Designing a nanobody against the Pontibacter DUF5680 domain-containing protein: a trial-by-trial review

The target is the DUF5680 domain-containing protein from Pontibacter.

Target sequence: MEKENLFQGHLKLTTFCYFKDSNTWNFNFEEKVILQSECLWRFLGNGKIRYTSNDHGQRYGLERPLDLEKEIKELLHNYALLRIGRNLMTGDLYFEFDKEYKFELLTDSIGFENWSLNVNSNLIIGLGQGDVARFE

Starting nanobody, numbered sequentially along the chain: QVQLQESGGGLVQAGGSLRLSCAASGSASDFTSQDWDRQAPGKQRELVATIYKDGKITYADSVKGRFTISRDNAKNTVYLQMNSLKPEDTAVYYCNAEVEVGGFIFLFYWGQGTQVTVSS

Modelled complex:
């Protein structure tokens, strides 16, 4: 599977928020690296899925619904973002962290903008069918 | 509920060795993973080594071949054997532990840190 490297470094997560009215997730890292998306995502620890975007607010027999804003923020508090990659065929994004934590964002619309990423002072928009638009 | 206590830090000459220990006490003893991290002055915190519940071990590239993480389950203690130390290994070293509490919740515990200083 061929990937493009969009970022390499060592950045901490600063905020992680879900906006219910737009069904949008927002990931802010140091140095203004920012991801915004409505797409399905998975968060993996040690090669296994720990959470997906669809788990937010789900109870699954818990005393309180899952709060992924809290869980992911606490989990990543001590671990840095190392790399961001893009699948050249699908436009899927891969965020690789310390401790082999991974975040995978899946392109899930052929017609809508799937994600926006600010990185290295560039804005990149994930288009349908895996293409991108780039703005300086 | 869980307490982590690091020990074994100190001053050592370049090329020397140190062994760090992280003893865990409290109610939880079945960690999903345990880490050593370090933070040098003016630098970001860096993951050094991880040992997982299933025995899998990972290392940062900067320490592979020089550092060894191990675990003594009977003593509930994790060790970091540091050989061939370099001045750039100078940092505060922290042990961390992760535990899963039923229902998909993860809790994280940290020690207070121990200073390792490697003189040239």

Structures and changes in binding alike are computed by a prediction model; none of them is measured.

1. Tried Thr58Lys, Phe106Asn and Phe108Met together; binding to the target drops sharply, per model. In the starting nanobody, Thr58 in CDR2 only grazes the target's Glu100. The two CDR3 residues do more: Phe106 packs against the target's Arg50, and Phe108 rests on its Glu74 and Leu75. The model finds no reliable placement for the variant, so its new contacts are unknown. One likely factor is that Asn106 is small and polar, a poor stand-in for a broad aromatic ring. The three swaps arrive together, so the blame cannot be divided. The starting nanobody remains the parent sequence.

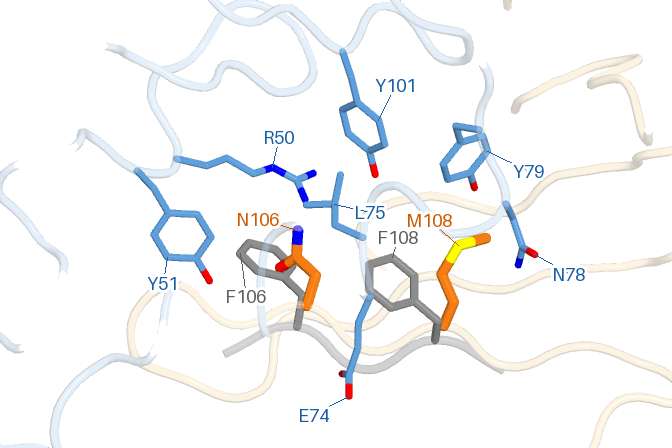
Close-up of Phe106Asn and Phe108Met on the parent's pose, with the old side chains in gray, the new ones in orange and target residues including Arg50, Glu74 and Leu75 in blue. These views use one predicted model apiece and draw its polar contacts as dashes; the discussion ignores those that don't recur across predictions.

2. It is through Asp35Tyr and Glu98Asp that the binder is modified, and its predicted affinity for the target falls sharply. Both parent residues are acidic and both meet a basic partner. Asp35 in CDR1 forms a salt bridge with the target's Lys99 and a hydrogen bond to its Tyr79. Glu98 in CDR3 forms a salt bridge with the target's Arg50 and a hydrogen bond to its Tyr101. The variant has no dependable predicted pose. Tyr35 carries no negative charge to offer Lys99, which may explain part of the loss; Asp98 keeps its charge on a shorter side chain, and its share is unknown. The parent sequence is unchanged.

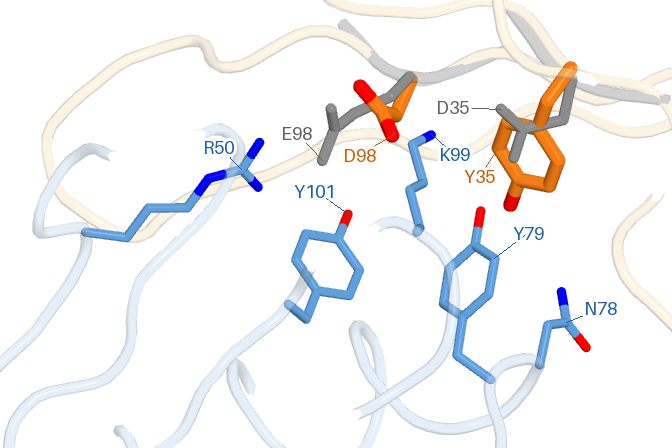
Close-up of Asp35Tyr and Glu98Asp on the parent's pose, with the target's Arg50, Tyr79, Lys99 and Tyr101.

3. The effect of Glu100Gln and Ile105Leu on binding is predicted to be neutral. Both positions are in CDR3. The binder's residue 100 has no steady contact with the target before or after the swap, so losing its charge costs nothing visible. Residue 105 packs on the target's Glu71 as Ile and still does as Leu, probably because the two side chains are so alike in size and greasiness. Arg45 in the binder's framework also comes to rest on the target's Asn78, without a clear change in the prediction. The swaps are not carried forward.

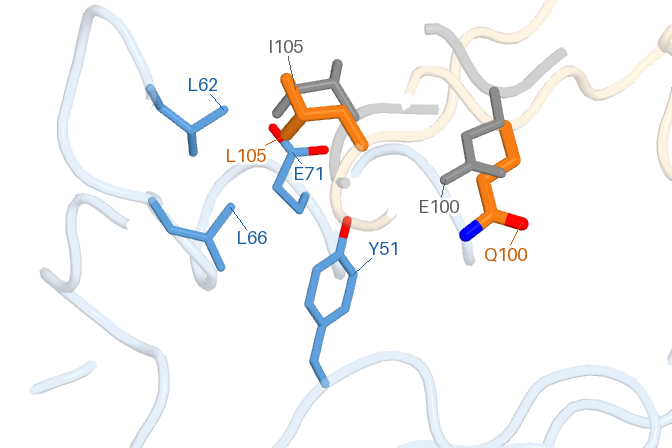
Close-up of Ile105Leu and Glu100Gln, with the target's Tyr51, Leu62, Leu66 and Glu71.

4. Tried Asp35Glu, Tyr52Arg and Thr58Ser in one variant; binding to the target drops sharply, per model. Asp35 holds its salt bridge to the target's Lys99 and its hydrogen bond to Tyr79. Tyr52 in CDR2 packs on the target's Asn46, and its side chain hydrogen-bonds to the backbone of Lys99. Thr58 merely brushes Glu100 of the target. No trustworthy pose emerges for the variant. Glu35 keeps the negative charge but is longer than Asp, so it may not fit the same space. The trial cannot separate that from the other two swaps, and the parent sequence stays.

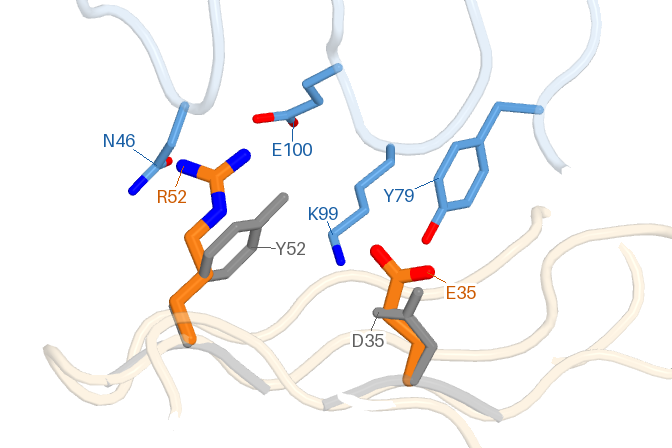
Close-up of Asp35Glu and Tyr52Arg on the parent's pose, with the target's Asn46, Tyr79, Lys99 and Glu100.

5. It is through Tyr52Lys and Asp54Ser that the binder is modified, and its predicted affinity for the target falls sharply. Both swaps are in CDR2. Tyr52 is the working contact, packed on the target's Asn46 and bonded to the backbone of Lys99, while Asp54 has only a glancing touch on Asn46. The model cannot place the variant with confidence. A plausible reason is that Lys52 brings a positive charge close to the target's own Lys99, where like charges repel. The part played by Ser54 is not isolated. The parent sequence is still the starting nanobody.

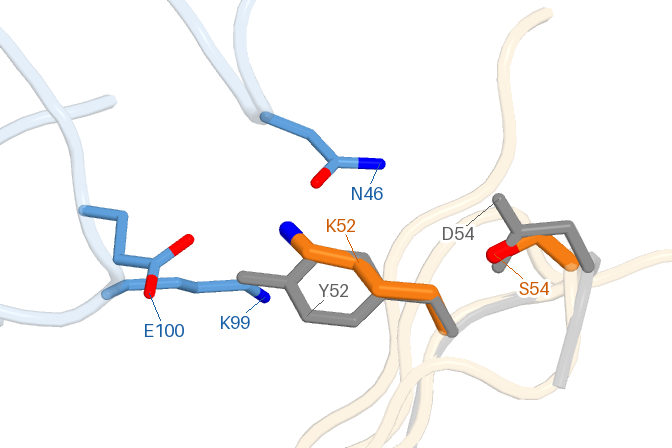
Close-up of Tyr52Lys and Asp54Ser on the parent's pose, with the target's Asn46, Lys99 and Glu100.

6. The effect of Tyr52Leu, Phe106Trp and Leu107Lys on binding is predicted to be positive. Leu52 still packs on the target's Asn46 but loses the hydrogen bond to the backbone of Lys99. Trp106 keeps the contact with Arg50 and adds Tyr51, as its larger aromatic surface might allow. Lys107 has no steady partner, like the Leu before it. Elsewhere in the binder, Thr58 now packs on the target's Glu100, and Phe108 on Tyr79 and Lys99, while Asp35 no longer packs on Lys99, nor Gln44 on His10. The gain belongs to the set, not to any one swap. All three are carried into the new parent sequence.

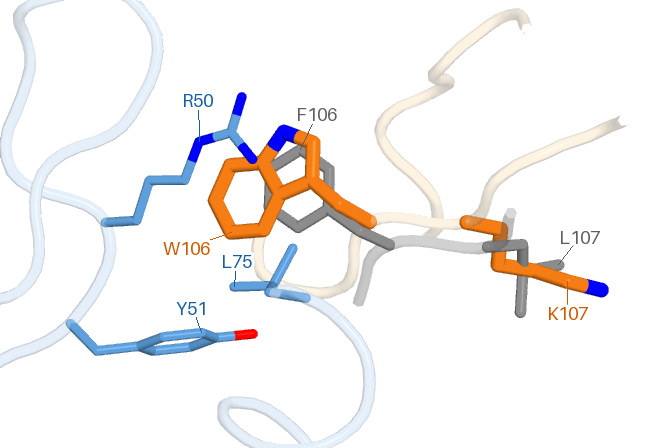
Close-up of Phe106Trp and Leu107Lys, with the target's Arg50, Tyr51 and Leu75.

7. Tried Thr32Asp, Lys56His and Phe104Leu on the new parent; binding to the target drops sharply, per model. Thr32 in CDR1 lightly touches the target's Asn46 and Arg50, and Lys56 in CDR2 now only skims Glu100. Phe104 in CDR3 is more deeply engaged: its ring packs on the target's Tyr60 and Leu62, and its backbone hydrogen-bonds to Tyr51. The variant yields no pose worth reading. Leu104 is greasy but has no aromatic ring, which may weaken the packing on this patch. The other two swaps could matter as well. The parent sequence is kept.

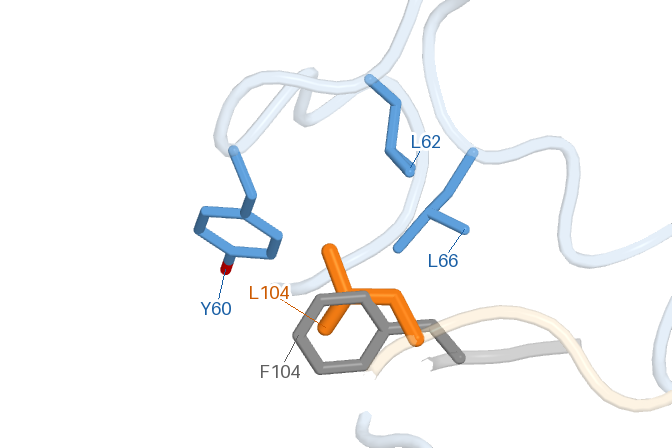
Close-up of Phe104Leu, with the target's Tyr60, Leu62 and Leu66.

8. It is through Leu52Tyr and Lys56Arg that the binder is modified, and its predicted affinity for the target rises. The first swap restores the starting residue at position 52, and Tyr52 packs on the target's Asn46 just as Leu52 did. The clearer change is at position 56, where Arg forms a salt bridge with the target's Glu100 that Lys was barely reaching. Opposite charges pairing there is a reasonable explanation, though the trial does not test Arg56 alone. Phe108 gives up its packing on Lys99. Both swaps join the parent sequence, alongside Trp106 and Lys107.

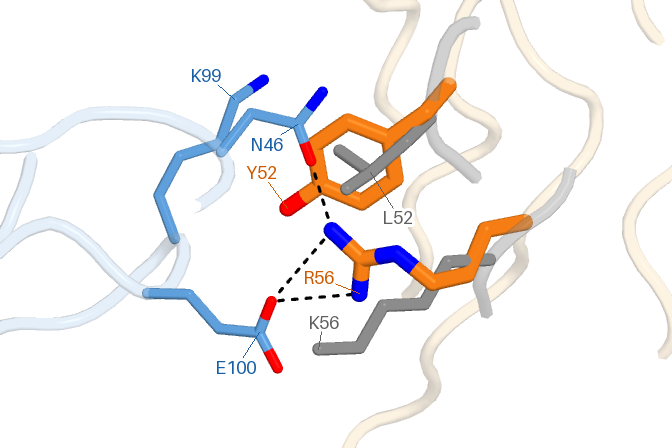
Close-up of Leu52Tyr and Lys56Arg, with the target's Asn46, Lys99 and Glu100.

9. The effect of Ser33Tyr, Tyr52Trp and Phe104Leu on binding is predicted to be strongly negative. Ser33 in CDR1 hydrogen-bonds to the target's Lys99, Tyr52 packs on Asn46, and Phe104 covers Tyr60 and Leu62 while its backbone bonds to Tyr51. The model offers no firm pose for the variant. Tyr33 is far bulkier than Ser and may crowd a place where a small side chain fits. Leu104 and Trp52 are equally open to suspicion, since nothing here separates them. The parent sequence does not change.

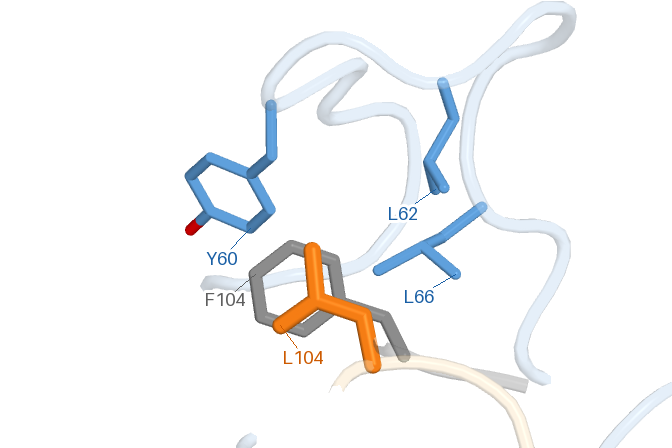
Close-up of Phe104Leu, with the target's Tyr60, Leu62 and Leu66.

10. Tried Asp35Leu, Tyr52Gln and Ile105Tyr; binding to the target drops sharply, per model. In the parent, Asp35 pairs with the target's Lys99 and hydrogen-bonds to Tyr79, Tyr52 packs on Asn46, and Ile105 packs on Glu71. The variant's pose is too uncertain to show what replaces these contacts. Leu35 has no charge with which to answer Lys99, a likely contributor. Whether Tyr is unwelcome at position 105, or Gln at 52, cannot be judged from this combination. The parent sequence stands.

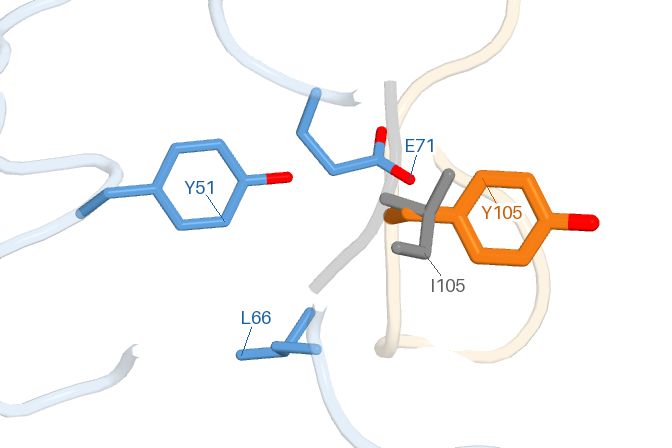
Close-up of Ile105Tyr on the parent's pose, with the target's Tyr51, Leu66 and Glu71.

11. It is through Asp30Gly, Glu100Gln and Ile105Leu that the binder is modified, and its predicted affinity for the target holds steady. Asp30 in CDR1 and the binder's Glu100 in CDR3 have no steady contact with the target, and neither do their replacements. Leu105 packs on the target's Glu71, as Ile105 does. The flat result probably reflects two swaps away from the contacts and one between similar greasy side chains. The parent sequence is left as it is.

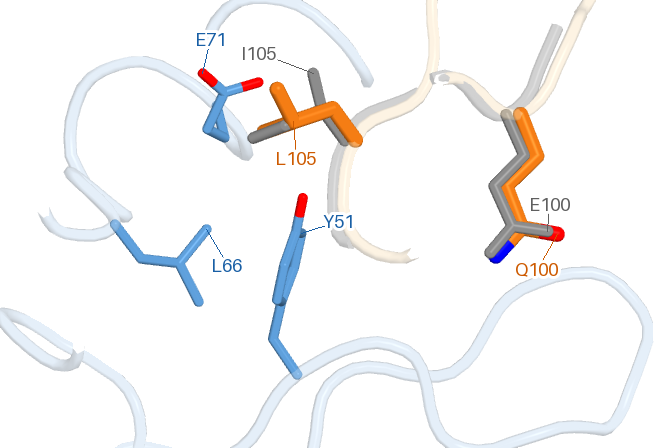
Close-up of Ile105Leu and Glu100Gln, with the target's Tyr51, Leu66 and Glu71.

12. The effect of Thr32Leu, Phe104Tyr and Phe108Leu on binding is predicted to be positive. Leu32 touches the target's Arg50 as lightly as Thr32 did. Tyr104 keeps the backbone bond to Tyr51 and the packing on Tyr60 and Leu62, and adds Leu66. Leu108 retains Phe's contacts with Leu75 and Tyr79. Around them, the binder's Asn96 gains a hydrogen bond to Tyr79, Trp106 packs on Leu75, and Lys107 forms a salt bridge with Glu71. That pairing of opposite charges may help, but no single swap can claim the gain. All three enter the parent sequence.

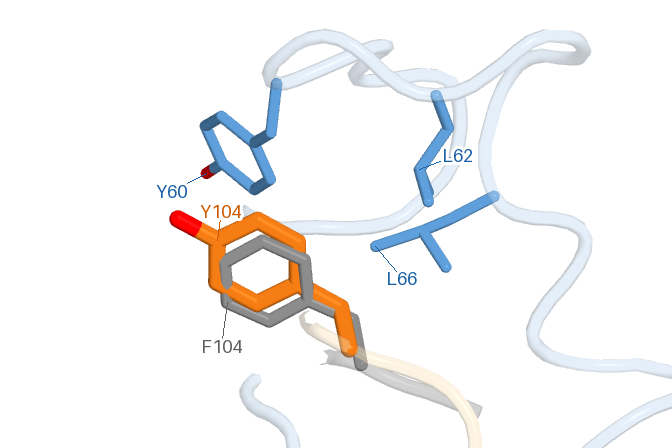
Close-up of Phe104Tyr, with the target's Tyr60, Leu62 and Leu66.

13. Tried Ser33Lys, Asn96Gln and Trp106Tyr; binding to the target drops sharply, per model. Ser33 hydrogen-bonds to the target's Lys99, Asn96 in CDR3 bonds to both Tyr79 and Lys99, and Trp106 packs across Arg50, Tyr51 and Leu75. The variant's placement is unresolved. Lys33 would set a positive charge against Lys99, which could well be unfavorable. Gln96 is longer than Asn, and Tyr106 smaller than Trp, but their separate effects remain unknown. The parent sequence is retained.

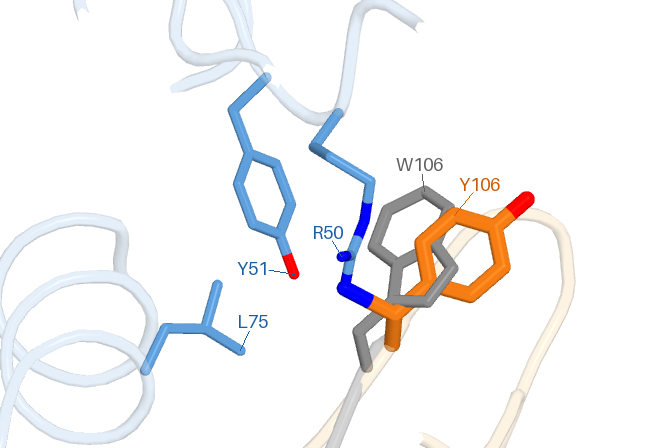
Close-up of Trp106Tyr, with the target's Arg50, Tyr51 and Leu75.

14. It is through Asn96Asp and Tyr104Asp that the binder is modified, and its predicted affinity for the target falls sharply. Asn96 bonds to the target's Tyr79 and Lys99, while Tyr104 packs on Tyr60, Leu62 and Leu66. No settled pose is predicted for the variant. Asp104 would put a small, charged group against a largely greasy patch, a probable source of trouble. Asp96 might have suited Lys99 by charge, yet the pair gives no sign of a benefit. The parent sequence remains in place.

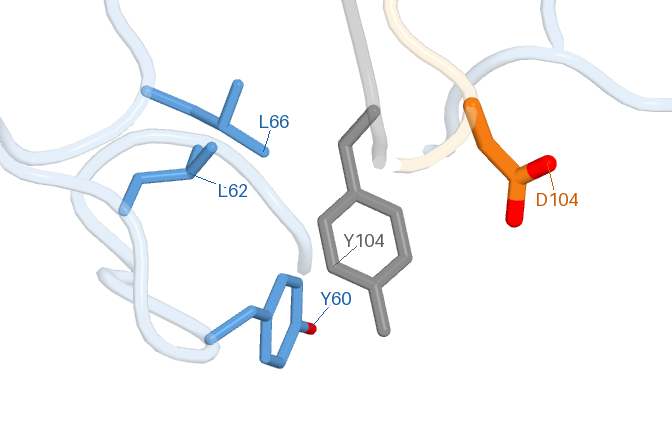
Close-up of Tyr104Asp on the parent's pose, with the target's Tyr60, Leu62 and Leu66.

15. The effect of Thr50Val, Lys53Asp and Ile105Phe on binding is predicted to be positive. Val50 in CDR2 packs on the target's Lys99, which Thr50 barely met. Asp53, like Lys53, has no steady contact. Phe105 holds on to Glu71 and extends to Leu62 and Leu66, plausibly because it is a larger greasy side chain. Tyr52 also packs on Glu100, while Leu108 lets go of Tyr79. The contacts point to positions 50 and 105, but the trial does not separate them. All three swaps are carried forward.

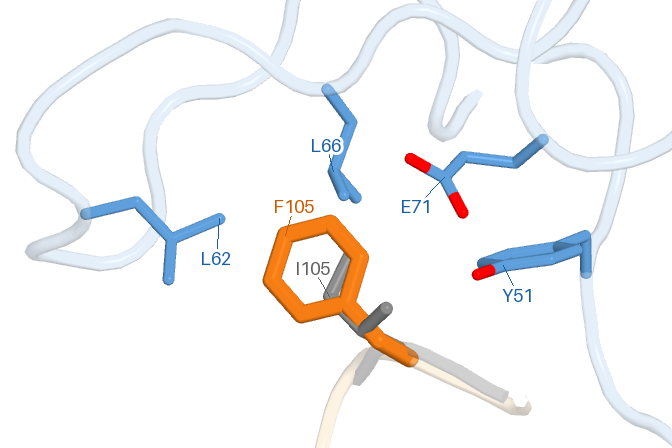
Close-up of Ile105Phe, with the target's Tyr51, Leu62, Leu66 and Glu71.

The variant from trial 15 is the best overall, with predicted binding far stronger than that of the starting nanobody.

Final nanobody: QVQLQESGGGLVQAGGSLRLSCAASGSASDFLSQDWDRQAPGKQRELVAVIYDDGRITYADSVKGRFTISRDNAKNTVYLQMNSLKPEDTAVYYCNAEVEVGGYFWKLYWGQGTQVTVSS

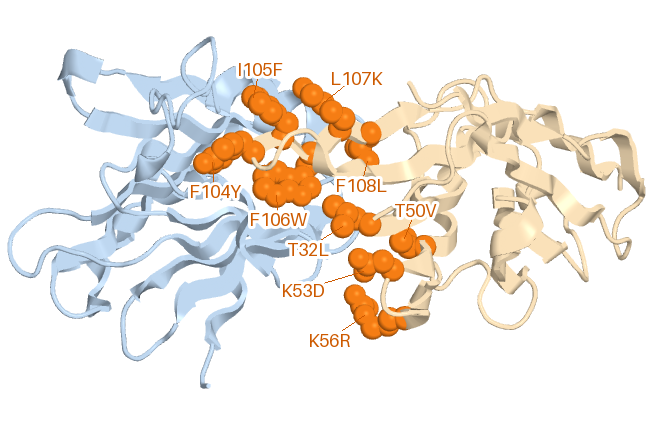
The whole final complex, with the target in pale blue, the binder in pale orange and the side chains that differ from the start as orange spheres.

What this target wants from a binder, as far as the predictions go, is a greasy, aromatic CDR3 framed by well-matched charges. At binder position 104, the predictions favor an aromatic side chain against the target's Tyr60 and Leu62: Phe and Tyr serve, while Leu and Asp appear only in variants that fall sharply. Position 106 favors Trp over Arg50, Tyr51 and Leu75, and position 105 a greasy residue, with Phe reaching furthest. Leu works at 108.

For charge, the predictions favor keeping Asp35 opposite the target's Lys99 and Glu98 opposite Arg50. Arg56 suits Glu100, and Lys107 can pair with Glu71 and Glu74. Small polar Ser33 and Asn96 are best left alone, as is Tyr52, although Leu52 was tolerated in one improved combination. Val50 adds a modest contact with Lys99.

The things to avoid are polar or charged replacements in the aromatic patch, added positive charge beside Lys99, and changes to the acidic anchors, even to the other acid. These cautions keep their doubt, because every trial combined swaps and none was tested alone. Binder positions 30 and 100 make no steady contact, and the swaps tried there made no visible difference.